Mutating a helical minibinder against a Streptomyces DUF4268 protein

The target is a DUF4268 domain-containing protein from an unclassified Streptomyces, and the sequence used may be just one domain of it.

Target sequence: MGIFGSPGGFQIVVLEYMPLRRFGLFQILLNGWPMGDGSTTAFYPHYCDLQDLARLAESGEPHERHQLSLGDTFDHMQVDAEMTDRAILFSFRSHDENSQWREAQVDKREFLTVWSQAAACIETILAQANES

The binding site spans several strands and their neighboring loops, and mixes exposed hydrophobic side chains with charged ones. The binder is a 64-residue miniprotein that faces it with two helices.

Starting binder: MTEEEVLKIREARREVKKHVQRQKDRAVARARASGLMSPEDLRELERAWDRVFRRLDRQFDALL

In the starting model, helix 1 runs past target I3, L15 and Y17, while helix 2 crosses target W33, P34 and D37. Every structure and binding effect described here is computed, not measured. Each mutant is made from, and compared with, the best design so far, called the incumbent.

1. R55K leaves the predicted stability of the complex about unchanged. On helix 2, lysine keeps arginine's salt bridge to target D37 and its contacts with G38 and S39, but loses the hydrogen bond to S39. Binder L63 also slips off target Y17. The shared positive charge may be what counts beside this acidic loop. The starting design remains the incumbent.

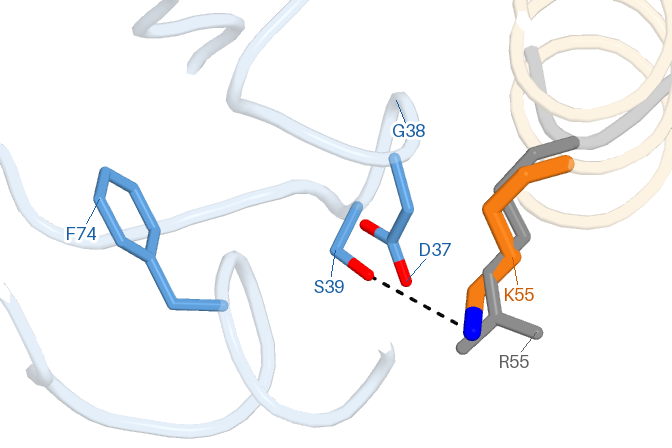
R55K near target D37, G38 and S39, with the old side chain gray, the new one orange and target residues blue. The close-ups each come from a single predicted structure, whose polar contacts are dashed; the text goes by what most predictions agree on, which may be fewer bonds.

2. Q59F is predicted to stabilize the complex. Late in helix 2, glutamine's hydrogen bond to target T40 gives way to a phenyl ring resting against T41. Burying nonpolar surface plausibly pays more than an exposed hydrogen bond, for which water competes. The gain comes even though binder R30 loses its hydrogen bond to the target G8 backbone and binder L63 leaves target Y17 and M18. This mutant becomes the incumbent.

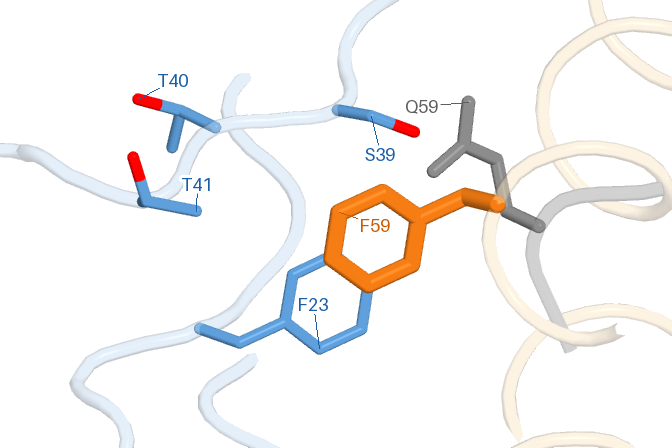
Q59F with target F23, S39, T40 and T41.

3. With E5G, the modelled interface deteriorates. In the incumbent, this glutamate near the start of helix 1 forms a salt bridge with target R21, whereas glycine makes no lasting contact. Besides removing the charge, glycine may loosen the helix. The mutation is dropped.

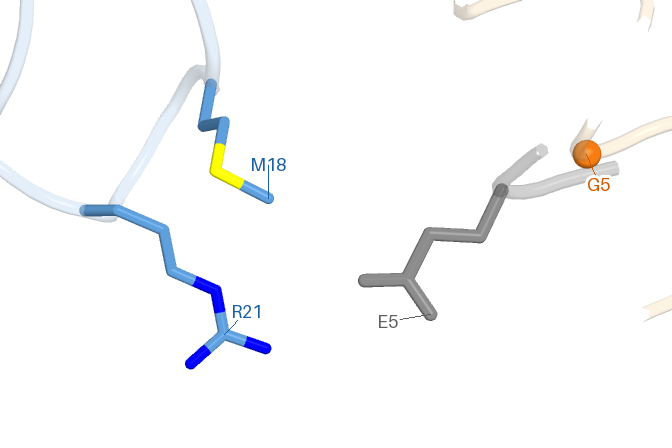
E5G with target M18 and R21.

4. V52K underperforms badly in silico. The valine, midway along helix 2, sits against target P34, and with lysine the binder can no longer be placed reliably on the target. A long, charged side chain probably fits poorly where a compact, nonpolar one meets the proline ring. V52 stays.

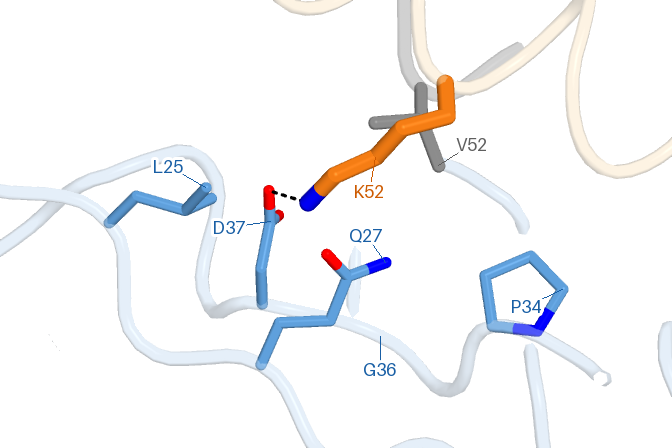
V52K with target L25, Q27, P34 and D37.

5. E44Q+L45V is predicted to destabilize the complex severely. Both original helix 2 residues touch target W33, and E44 also hydrogen-bonds to S99 and forms a salt bridge with R102. The mutant has no trustworthy binding mode. Glutamine lacks the charge, and valine is shorter and less suited to a helix, but this pair cannot show which matters more. Neither is kept.

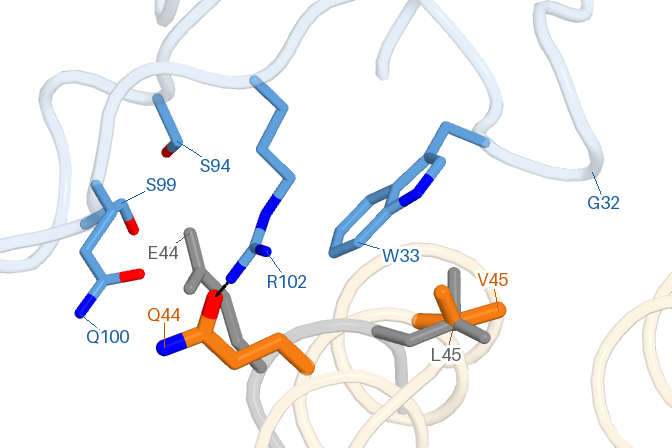
E44Q+L45V with target W33, S99 and R102.

6. A48F makes the modelled interface deteriorate sharply. The alanine on helix 2 nestles against target W33 and P34, while the phenylalanine mutant yields no dependable docking arrangement. The helix likely approaches too closely here to admit a ring. Alanine is retained.

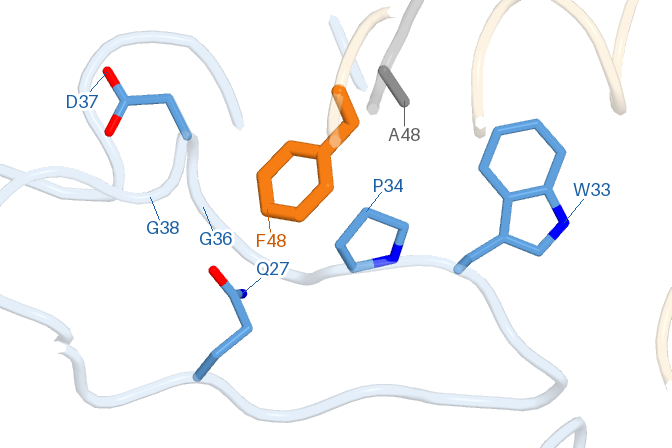
A48F with target Q27, W33, P34 and D37.

7. E44W falls far behind the incumbent in silico. Tryptophan cannot reproduce the glutamate's salt bridge to target R102, and its bulk may crowd W33 and S99. The binder's position becomes uncertain. Both mutants that remove this charge fare poorly, suggesting that it matters, and E44 stays.

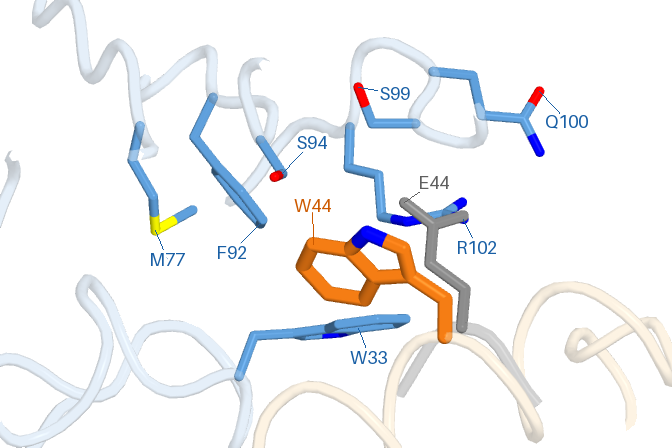
E44W with target W33, S99 and R102.

8. For W49F+F59Y, the prediction is a strongly destabilized complex. On helix 2, W49 lies against target L29 and P34 and hydrogen-bonds to the G32 backbone, while F59 meets T41. Phenylalanine lacks the indole NH needed for that bond, and tyrosine adds a hydroxyl that may be hard to accommodate. With no reliable model of the complex, either could be responsible. Both are discarded.

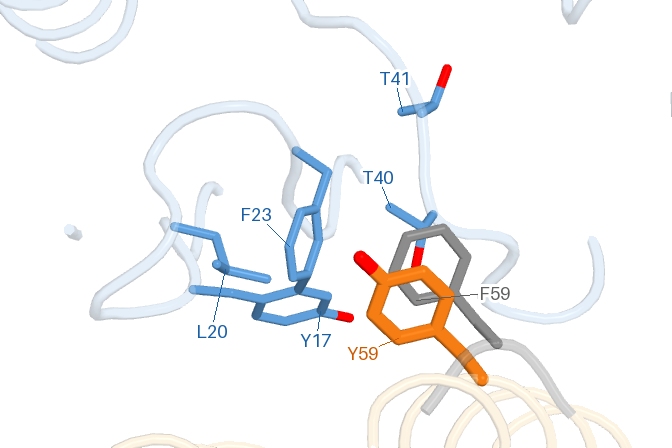
F59Y with target Y17, F23, T40 and T41.

9. F60L underperforms by a wide margin in silico. Near the end of helix 2, the phenylalanine leans on target Y17, but the leucine mutant finds no convincing placement. Leucine is also hydrophobic, so the size or flat face of the ring seems important. F60 is kept.

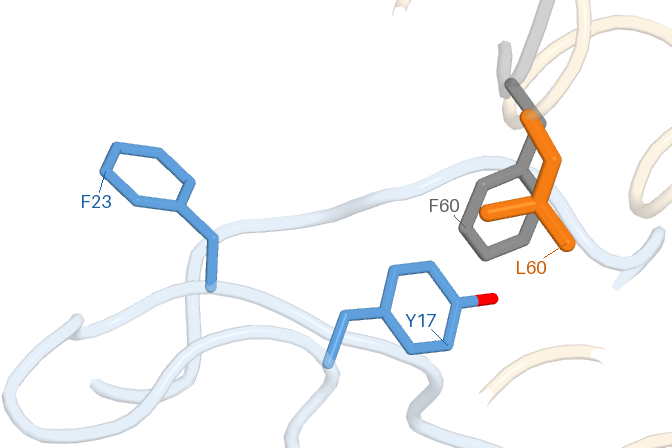
F60L with target Y17 and F23.

10. L45A is predicted to destabilize the complex greatly. Alanine cuts away most of the side chain that covers target W33, and the binding mode becomes unclear. Since alanine favors helices, lost hydrophobic contact is a likelier cause than a weakened helix. The incumbent stands.

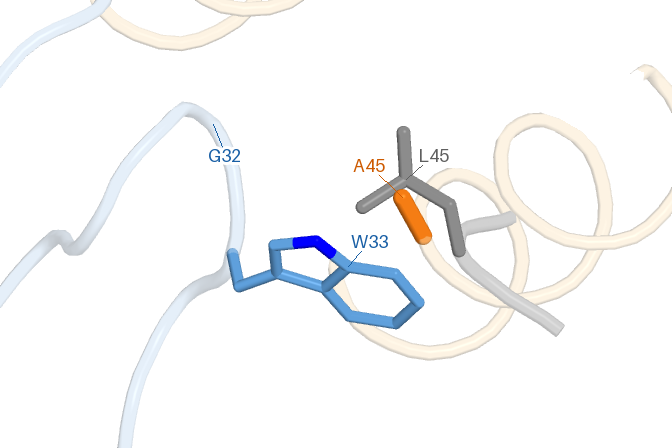
L45A with target G32 and W33.

11. With V16A+R26E, the modelled interface improves. Both positions are on helix 1. Alanine still touches target Y17, as valine does, while glutamate gives up arginine's contact with target P7 and gains no steady partner. The contacts do not explain the improvement. A smaller, helix-favoring residue beside Y17 could help, as could the altered charge, but neither is tested alone. The double mutant takes over as incumbent.

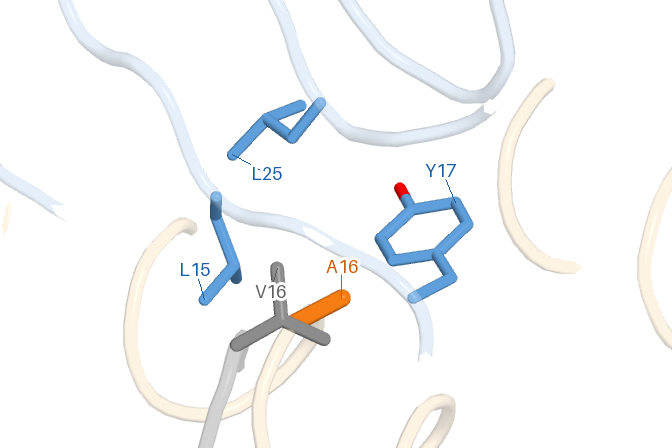
V16A with target L15, Y17 and L25.

12. F60N underperforms in silico. The small, polar asparagine loses the contact with target Y17. On helix 1, binder E5 gains contact with target P19, and binder Q23 touches target I3 and hydrogen-bonds to Q11, apparently without compensating. As with F60L, removing the ring seems costly, though the two mutants start from different incumbents. Phenylalanine stays.

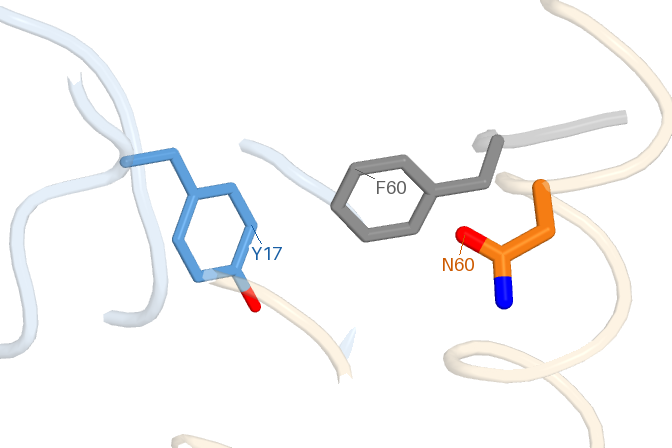
F60N with target Y17.

13. Under E15Q+L45E, the modelled interface deteriorates drastically. E15, on helix 1, has no persistent target contact, whereas L45 covers target W33, and the mutant cannot be docked with confidence. A carboxylate in place of that leucine is the likelier cause, given the result for L45A, though E15Q is not tested separately. Neither is carried forward.

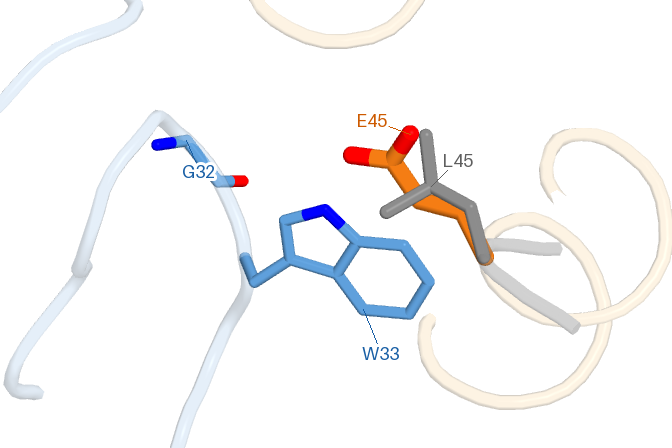
L45E with target G32 and W33.

14. A12I is predicted to destabilize the complex. On helix 1, isoleucine touches target Y17 just as alanine does, but farther along, binder R30 loses contact with target P7. The branched side chain may nudge the helix away without adding a new partner. Alanine remains.

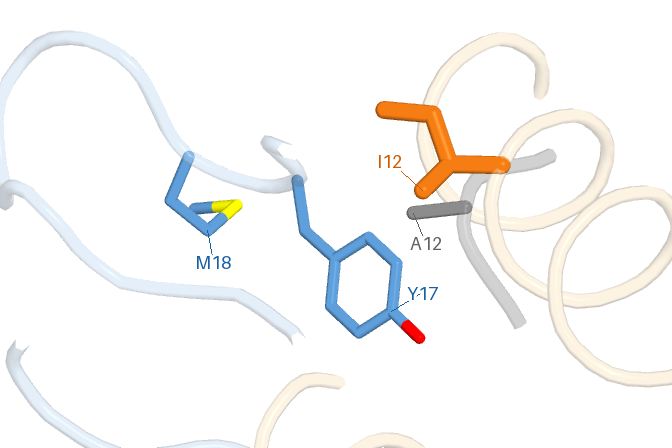
A12I with target Y17 and M18.

15. M37Y+D41F underperforms heavily in silico. In the loop between the helices, tyrosine loses methionine's contact with target W33. On helix 2, phenylalanine touches target W33 and R102 but forfeits aspartate's salt bridge to R102. Binder E44 also loses its contact and hydrogen bond with target S99, and binder R51 leaves target H76. The ring evidently does not offset these losses, though the two mutations' shares are unknown. Both are dropped.

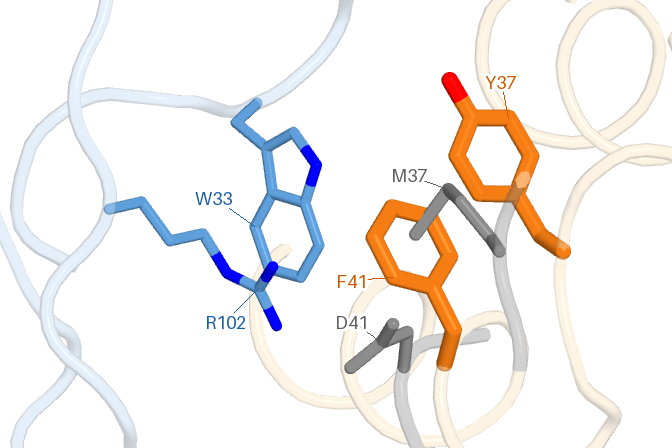
M37Y+D41F with target W33 and R102.

16. E15R outperforms the incumbent in silico. The glutamate on helix 1 has no stable partner, and arginine only grazes target Y17, which hardly explains the gain. Reversing the charge may suit a target that is acidic overall. The mutation is kept.

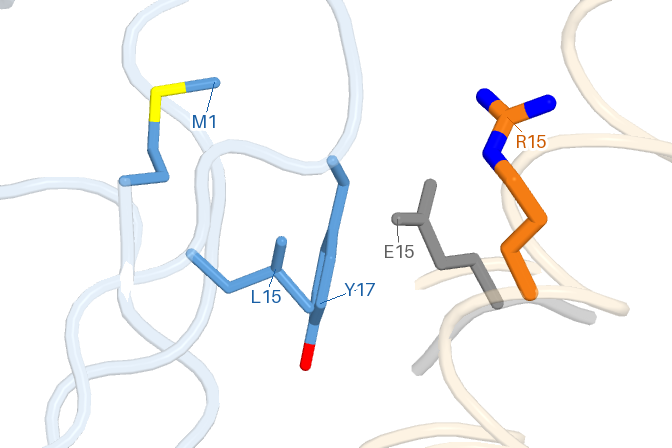
E15R with target M1, L15 and Y17.

The best design carries E15R+V16A+R26E+Q59F. It far outperforms the starting binder in silico, and its interface is predicted with confidence.

Final binder: MTEEEVLKIREARRRAKKHVQRQKDEAVARARASGLMSPEDLRELERAWDRVFRRLDRFFDALL

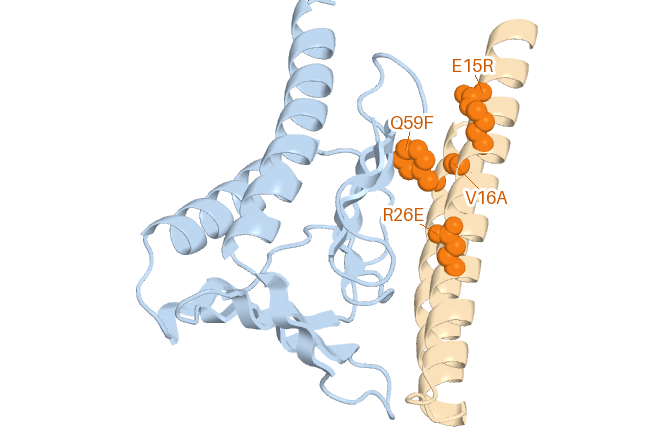
The final complex, with the target pale blue, the binder pale orange and side chains that differ from the start as orange spheres.

The predictions favor a binder whose second helix fits closely around target W33 and P34, with leucine at 45, a small residue at 48 and a compact hydrophobe at 52. Keeping W49 preserves its hydrogen bond to the target G32 backbone. Acidic residues at binder 41 and 44 pair with target R102. A positive charge suits position 55, where arginine reaches target D37, S39 and D72 in the final model.

At the other end of the site, the models favor phenylalanine at binder 59, against target F23 and T41, and at 60, against Y17. On helix 1 they favor alanine at 12, arginine at 15, and A16 and E26 as a pair. They disfavor bulk at 12 and 48, lysine at 52, glycine at 5, shortening L45, and losing either the acids facing target R102 or the ring at 60.